Fitting a nanobody to a CBS-domain signal-transduction protein from Thermoprotei

The chemical problem at this site was a surface where charges lay close beside nonpolar side chains. The target, a Thermoprotei signal-transduction protein with CBS domains, presented an acid-rich helix next to an N-terminal stretch with exposed backbone. A binder had to cover the nonpolar parts while compensating any polar groups it took out of water.

Target sequence: MSEEYLLKAYDIMTPEIRFIDKNSPIKEAALRMINEGIGALIVVDQEGPIGIVTKRDIIWGVLFEKRDPEKEPVEKIMSTPLIMIDSSSDIVQILDLMIRNNISHLPVREGDKVIGMISDMDLLEVFRDVIEIVNARRIKK

Starting nanobody: QLQLVESGGGLVQAGGSMRLSCAASRNYGISIMGWHRQAPGKQRELVAKIRKEKTYYADSVKGRFTISRDNTKNTVYLQMNSLKVEDTAVYYCAAVDVLLMRNYWGQGTQVTVSS

Folding the sequences together gives this model.
């Protein structure tokens, strides 16, 4: 039996990654986020992942920058360069990277390949589990 | 101190089905359980993950594999249907203890899918 002494990105990540082509219209990104119930999409070109687009990026680009969501591509509003976390990085490094860069979604890489995704909500669910277990013990007293 | 014991692997023909089981020595503190696999010469791949009622699957197995958990038996299962030769690997059970902030691995069970 193997043990890990500290939770890593690999342990927490989900394997479901959502990609969008850099030339796709902003409106397509918005519709996918709504229809799939997701907050971010990894923007790709012919060579792979290049950035990330979030609901916040869409709101700012369309409402404040007045971009045409039907004509303008996600590339114009995406966050770049793409900030990723290595699969072996621990939960402290994940939290620090999210906080320092004000980001809520981190692609997880192993070598040159994106293998998963971690969101701030994934981390909140872990911490909620901790609190629920601790509270269950206190209540049973 | 958490022990994970996989069972149910073996040889199966393509198109067939197999069910893997992973018995955990305790349930206390365990939040996330999942299945990973590693084919010879390849990196370990997260196949399926379960937390409470939420399940997540790699695209390569979605629609074919089903993860489930029976807390009364401290056991997680992987039902594998429509098996392909590409599914050949050692399958590892993993569990996250959120109180200790640790991940635990089983010893693995071989699944071989023949054409």

All structures and binding changes described here were computed, and none was measured. Residues are numbered sequentially along each chain, without an antibody numbering scheme. Every swap was made in the binder, and each candidate was compared with the best design so far, called the reference.

1. The first candidate combined A58S and V98E. A58 in CDR2 had grazed target P15, and V98 in CDR3 had rested on target V126 and V130. In our computational screen, the pair was predicted to weaken binding. S58 still only grazed the proline, while E98 sat against target D129. Repulsion between the carboxylates was a likely cause, although V98E was not tested alone.

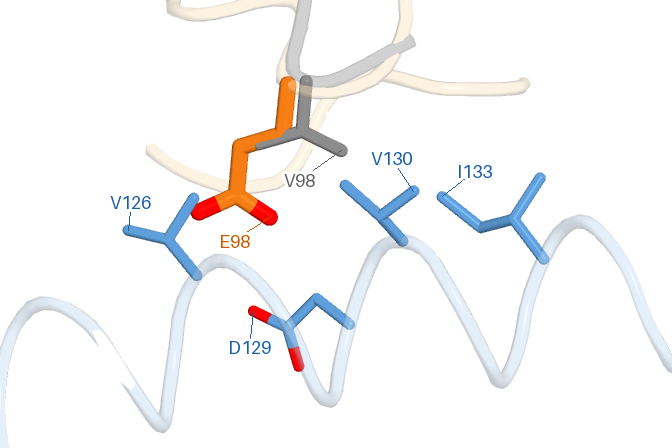
V98E near target V126, D129, V130 and I133, with the old side chain gray, the new one orange and target residues blue. Only one of the repeated predictions is pictured each time, with dashes for its possible hydrogen bonds; the description keeps to bonds found in a majority of the models.

2. L99M replaced a CDR3 leucine that lay against target I133. With this swap, predicted affinity stayed about where it was. The methionine only brushed target I133 and R137, suggesting a tolerant position. The starting design remained the reference.

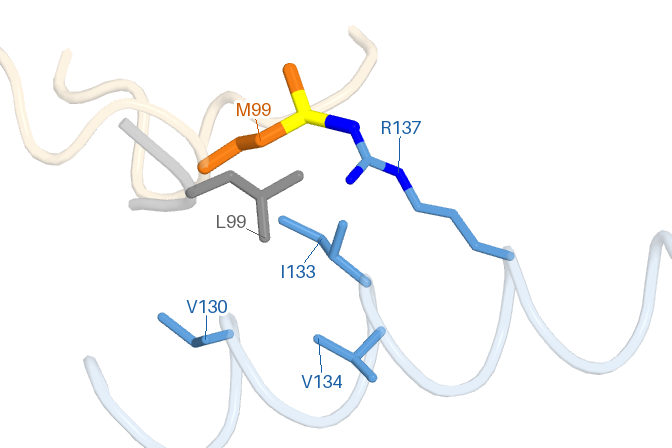
L99M beside target V130, I133, V134 and R137.

3. Y56V removed a CDR2 ring that covered target loop residues T14, P15 and E16. Checked in silico, it looked like a downgrade. The complex could not be modelled reliably, so I could only guess that a short, branched, nonpolar side chain fitted this loop poorly.

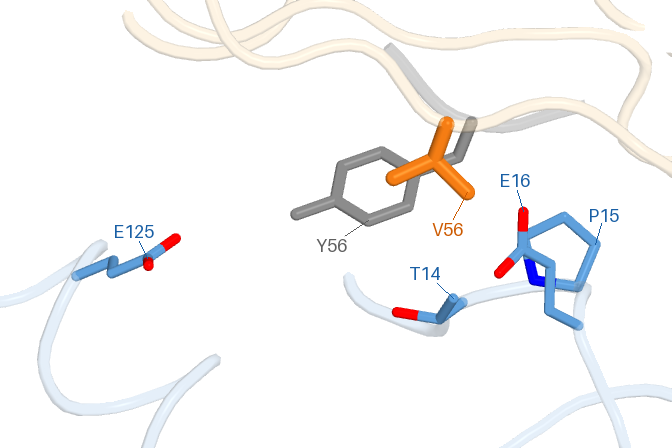
Y56V with target T14, P15, E16 and E125.

4. Y56N exchanged the same tyrosine, over target T14 to E16, for asparagine. When it went into the binder, predicted affinity rose. N56 kept those contacts and added a hydrogen bond to target E16, while binder D59 gained a salt bridge to target R18. A small amide apparently suited this partly polar loop better than the ring. This candidate became the reference.

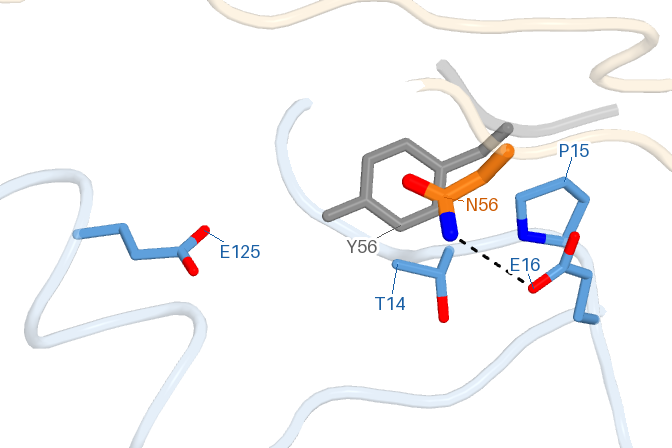
Y56N with target T14, P15, E16 and E125.

5. M101L and R102P came together in CDR3. M101 had touched target L7 and I91 and shared a backbone hydrogen bond with L7, while R102 had leaned on target Y5. The screen predicted much weaker binding, and no trustworthy arrangement emerged. Proline restricts the backbone and lacks an amide hydrogen, so it may have disturbed the neighbouring backbone pairing.

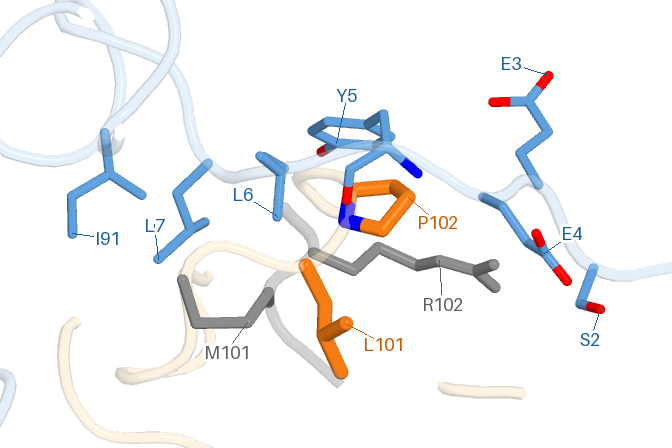
M101L and R102P laid onto the reference pose, with target S2 through L7 and I91.

6. N103R lengthened a CDR3 residue that rested against target D11. With arginine there, computed affinity was essentially unchanged. R103 formed a salt bridge to D11, but binder M101 lost its backbone bond to target L7. Gain and loss may have cancelled, and the swap was not kept.

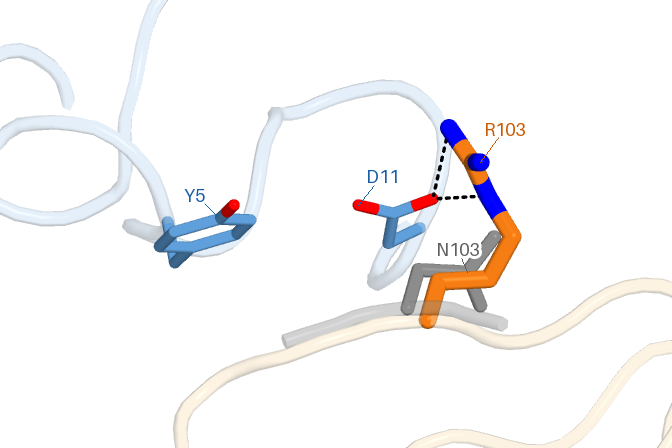
N103R beside target Y5 and D11.

7. This candidate carried K52N, V98W, R102Y and N103M. K52 in CDR2 had formed salt bridges to target D129 and E132. In CDR3, V98 had touched target D129 and V130, R102 target Y5, and N103 target D11. In silico, the set looked like a severe downgrade, with no dependable model of the complex. Lost charge pairing or crowding by tryptophan was plausible, but the swaps could not be separated.

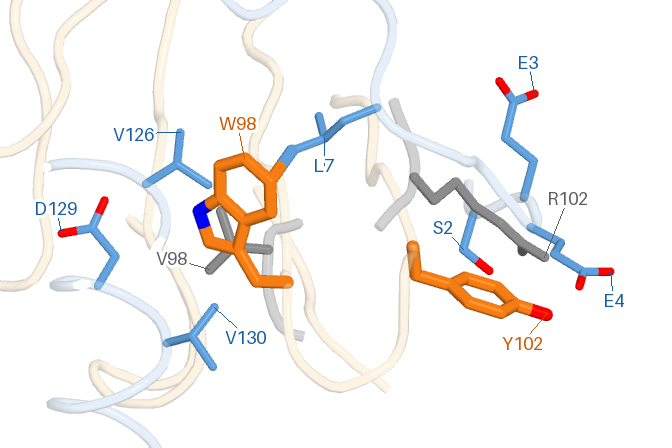
V98W and R102Y among target S2, E3, E4, L7, V126, D129 and V130.

8. M101L returned with R102S, again replacing the methionine on target L7 and I91 and the arginine on target Y5. When these went in, modelled affinity fell. L101 kept the backbone bond to target L7 but no longer reached I91, and S102 lay against target E4. Binder K52 also lost its salt bridge to target D129, so the cost may have been spread across the interface.

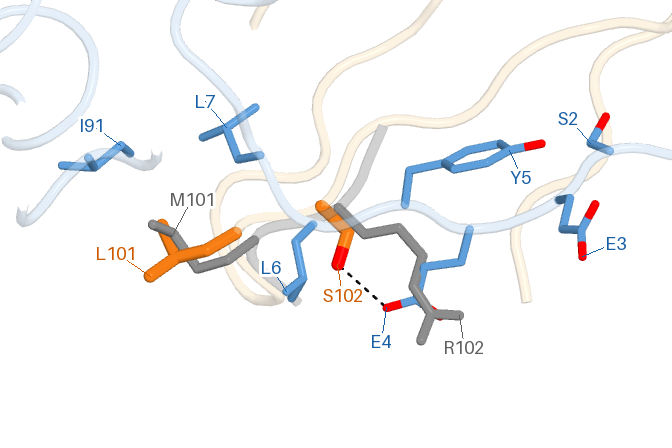
M101L and R102S with target S2 through L7 and I91.

9. I32Q in CDR1 and L100W in CDR3 changed residues that had only skimmed target D11 and Y5, respectively. In the screen, the pair was predicted to strengthen binding. Q32 made glancing contact with target D11, I12 and V126, W100 found no consistent partner, and some contacts elsewhere disappeared. The contacts did not explain the gain. Both swaps joined Y56N in the reference.

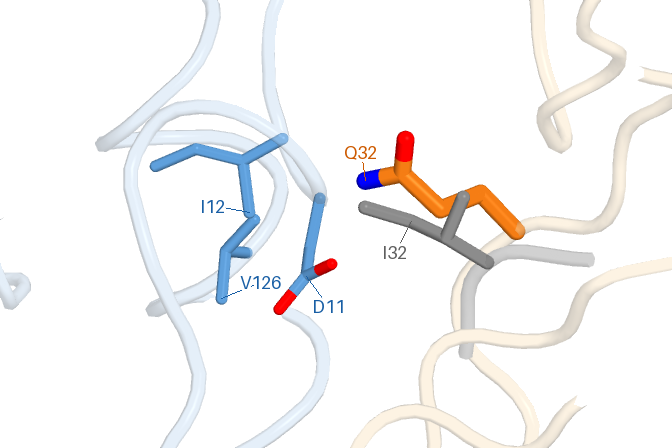
I32Q near target D11, I12 and V126.

10. Y28L, M101V, R102Y and N103M were tried together. Y28 in CDR1 had lain on target I133, M101 had paired with target L7, R102 had formed a salt bridge to target E4, and N103 had touched target Y5 and D11. With these swaps, predicted affinity fell sharply. The binder could not be placed with confidence. Changing consecutive CDR3 residues may have spoiled the fit to the target's N-terminal stretch.

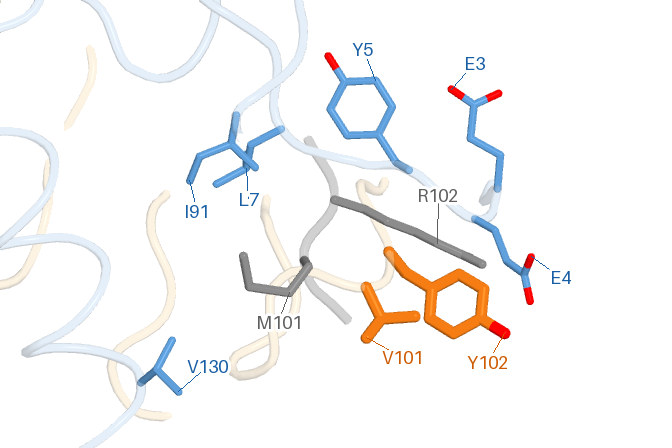
M101V and R102Y with target E3, E4, Y5, L7, I91 and V130.

11. R102S and N103R in effect moved an arginine one place along CDR3. R102 had paired with target E4, and N103 had contacted target Y5 and D11. Checked computationally, this looked like a wash. S102 made only light contacts, while R103 formed a salt bridge to target D11. One charge pair had probably substituted for another, and the reference stood.

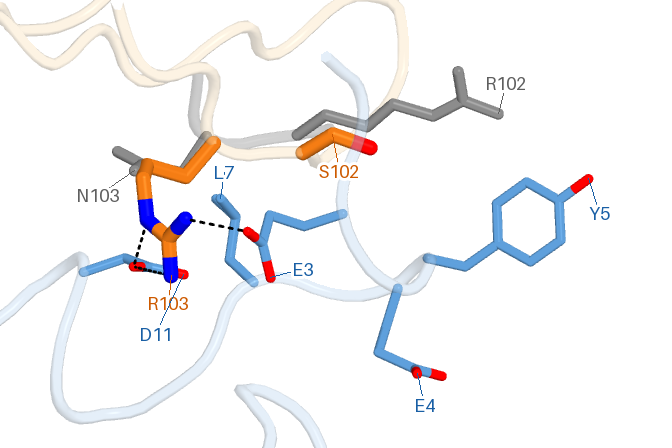
R102S and N103R with target E3, E4, Y5, L7 and D11.

12. A58V and L99V altered marginal contacts, A58 with target P15 and L99 with target I133 and R137. When both valines went in, predicted affinity held roughly steady. Each touched the same partners just as lightly, so presumably little extra surface was buried. Neither was carried forward.

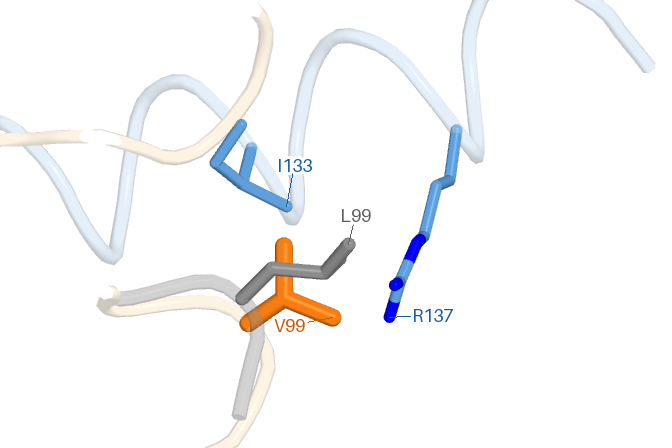
L99V beside target I133 and R137.

13. N56E and R102S replaced the asparagine hydrogen-bonded to target E16 and the arginine paired with target E4. The screen predicted a large loss of binding and gave no reliable geometry. Since R102S had been tolerated alongside N103R, I suspected the glutamate, which would put a negative charge beside target E16. Losing the arginine without a replacement could also have contributed.

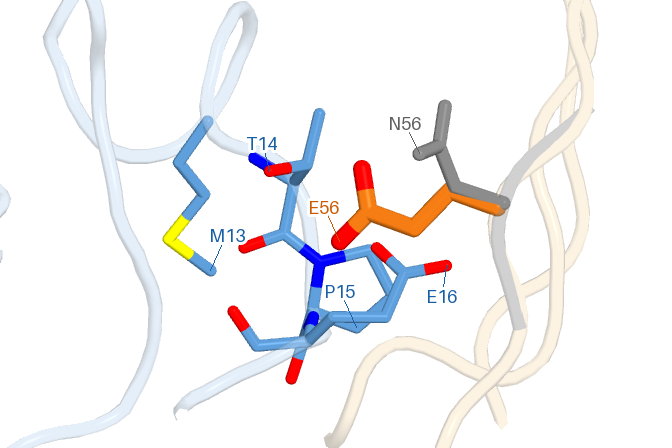
N56E laid onto the reference pose, with target M13, T14, P15 and E16.

14. K54L, Y57S and A58H in CDR2 were combined with R102K. K54 and R102 had formed salt bridges to target E125 and E4, respectively. Y57 had a backbone hydrogen bond to target E16, and A58 had grazed target P15. With this set, computed affinity dropped steeply. S57 kept the backbone bond and H58 settled against the proline, but neither L54 nor K102 made a salt bridge. Those lost pairings may have outweighed the added contact.

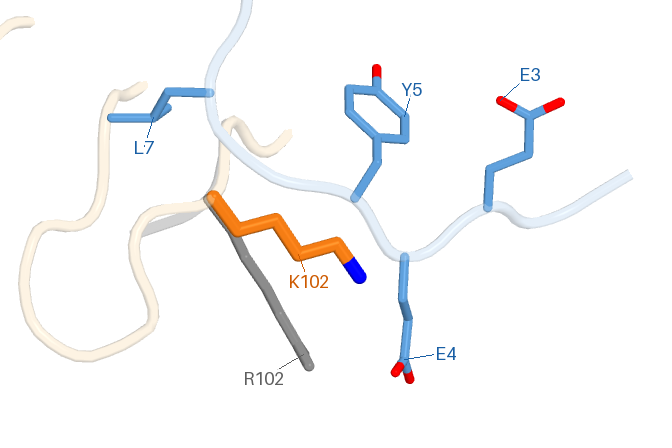
R102K near target E3, E4, Y5 and L7.

15. K52R and Y57I came with M101I and R102T. K52 had paired with target D129 and E132, and R102 with target E4. Y57 and M101 had bonded through their backbones to target E16 and L7, respectively. In silico, the combination looked like an upgrade. R52 kept its salt bridges and lay against target R128 despite their like charges, and I57 retained its backbone bond. I101 stayed paired with target L7 and added contact with L6, while T102 hydrogen-bonded to the backbone of target Y5. A closer fit along that stretch probably helped, though no swap was isolated. All four entered the reference.

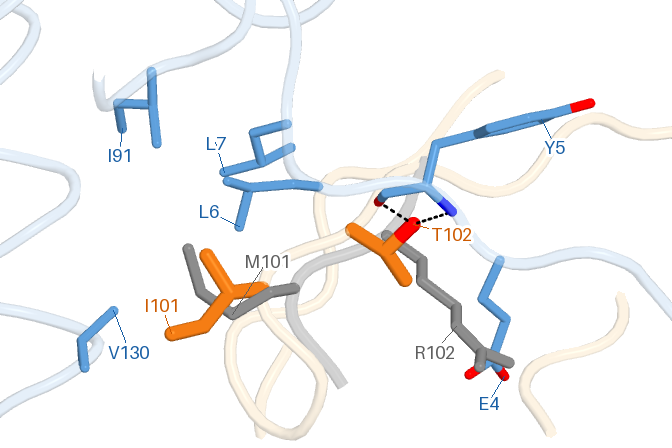
M101I and R102T with target E4, Y5, L6, L7, I91 and V130.

16. This candidate carried G29Y, S31H, E53Q and N103R. In CDR1, G29 had skimmed target I133 and S31 had hydrogen-bonded to target D129. E53 had formed a salt bridge to target R128, and N103 had touched target D11. When these went in, predicted affinity fell a long way. Y29 rested on target I133, H31 kept the bond to target D129 and R103 paired with target D11, but Q53 had no steady partner. The lost bridge and loosened CDR3 packing on target L6 and I133 may have mattered, though they hardly explained so large a fall.

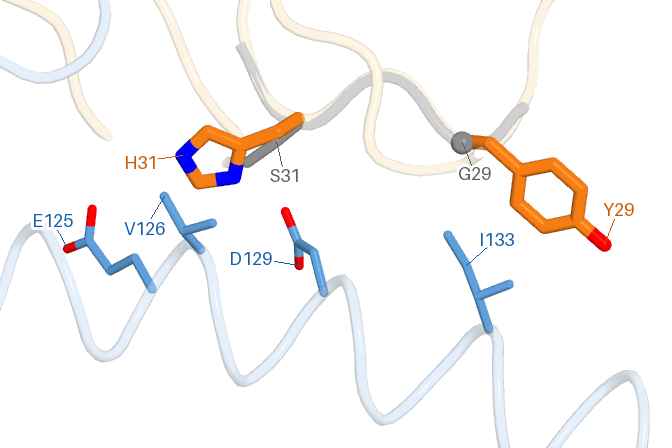
S31H and G29Y with target E125, V126, D129 and I133.

17. G29Q, R51K, I101P and Y104Q spanned all three CDRs. G29 had been near target I133, and R51 had formed salt bridges to target D122 and E125. I101 had lain along target L6 and L7, and Y104 had hydrogen-bonded to target E4. In the screen, the set was predicted to weaken binding greatly, and no convincing complex emerged. Proline at 101 could have disrupted the backbone pairing with target L7, but the other swaps remained suspects.

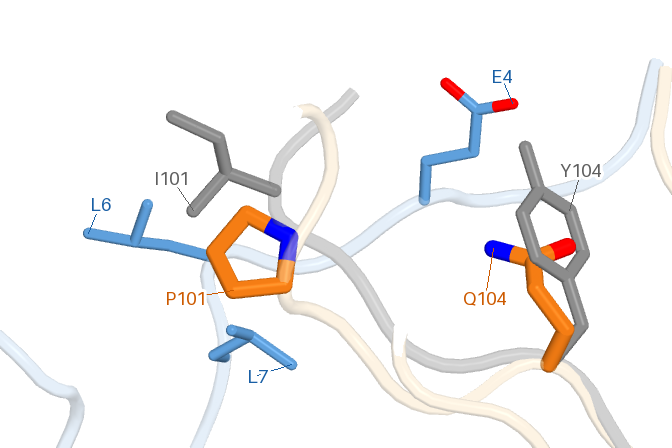
I101P and Y104Q laid onto the reference pose, with target E4, L6 and L7.

18. N103V alone replaced the asparagine against target D11. With valine there, modelled affinity fell sharply. V103 still touched D11, but binder I101 lost its contact with target L6 and its backbone bond to L7. N103R had shed that bond at no evident cost in candidate 6, so the likelier trouble was a branched, nonpolar group that offered the carboxylate nothing in return.

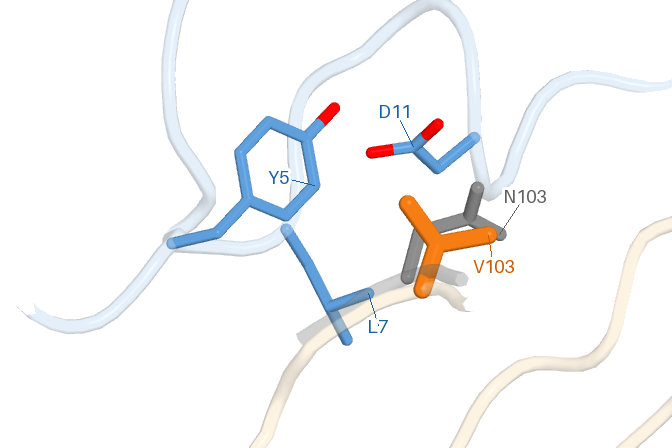
N103V beside target Y5, L7 and D11.

The best design was candidate 15, carrying I32Q, K52R, Y56N, Y57I, L100W, M101I and R102T. It was predicted to bind far better than the starting nanobody, and its interface was modelled with confidence.

Final sequence: QLQLVESGGGLVQAGGSMRLSCAASRNYGISQMGWHRQAPGKQRELVAKIRREKTNIADSVKGRFTISRDNTKNTVYLQMNSLKVEDTAVYYCAAVDVLWITNYWGQGTQVTVSS

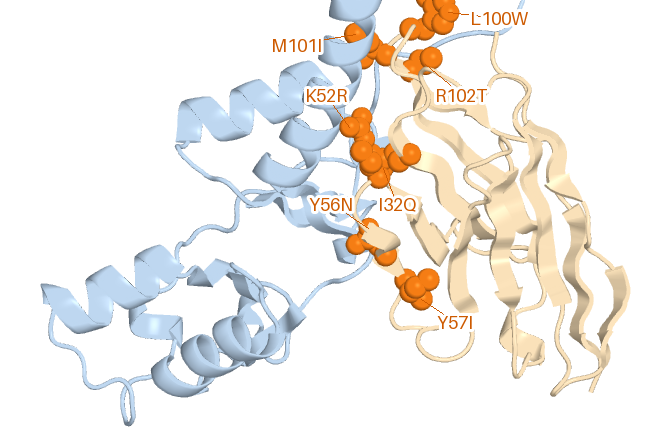
The whole final complex, with the target pale blue, the binder pale orange and side chains that differ from the start as orange spheres.

The predictions favored a binder that followed the target's N-terminal backbone and answered its helical charges. In CDR3, that meant nonpolar I101 along target L6 and L7, with the small, polar T102 bonded to the backbone of target Y5, although these arrived within a larger set of swaps. Position 103 suited a polar partner for target D11, either asparagine or arginine, while V98 and L99 supplied modest nonpolar groups against target V130 and I133.

In CDR2, the clearest single preference was a neutral amide at 56, bonded to target E16. Binder R51 and R52 met target D122, E125, D129 and E132, and binder E53 paired with target R128. Position 57 bonded through its backbone with each side chain tried, and the binder's framework residues H36, R44 and W105 surrounded target Y10.

The predictions disfavored valine at 56 or 103. With less certainty, because these swaps came in combinations, they also argued against acids at 56 or 98, tryptophan at 98, proline at 101 or 102, and removing the charged side chains from 52 to 54.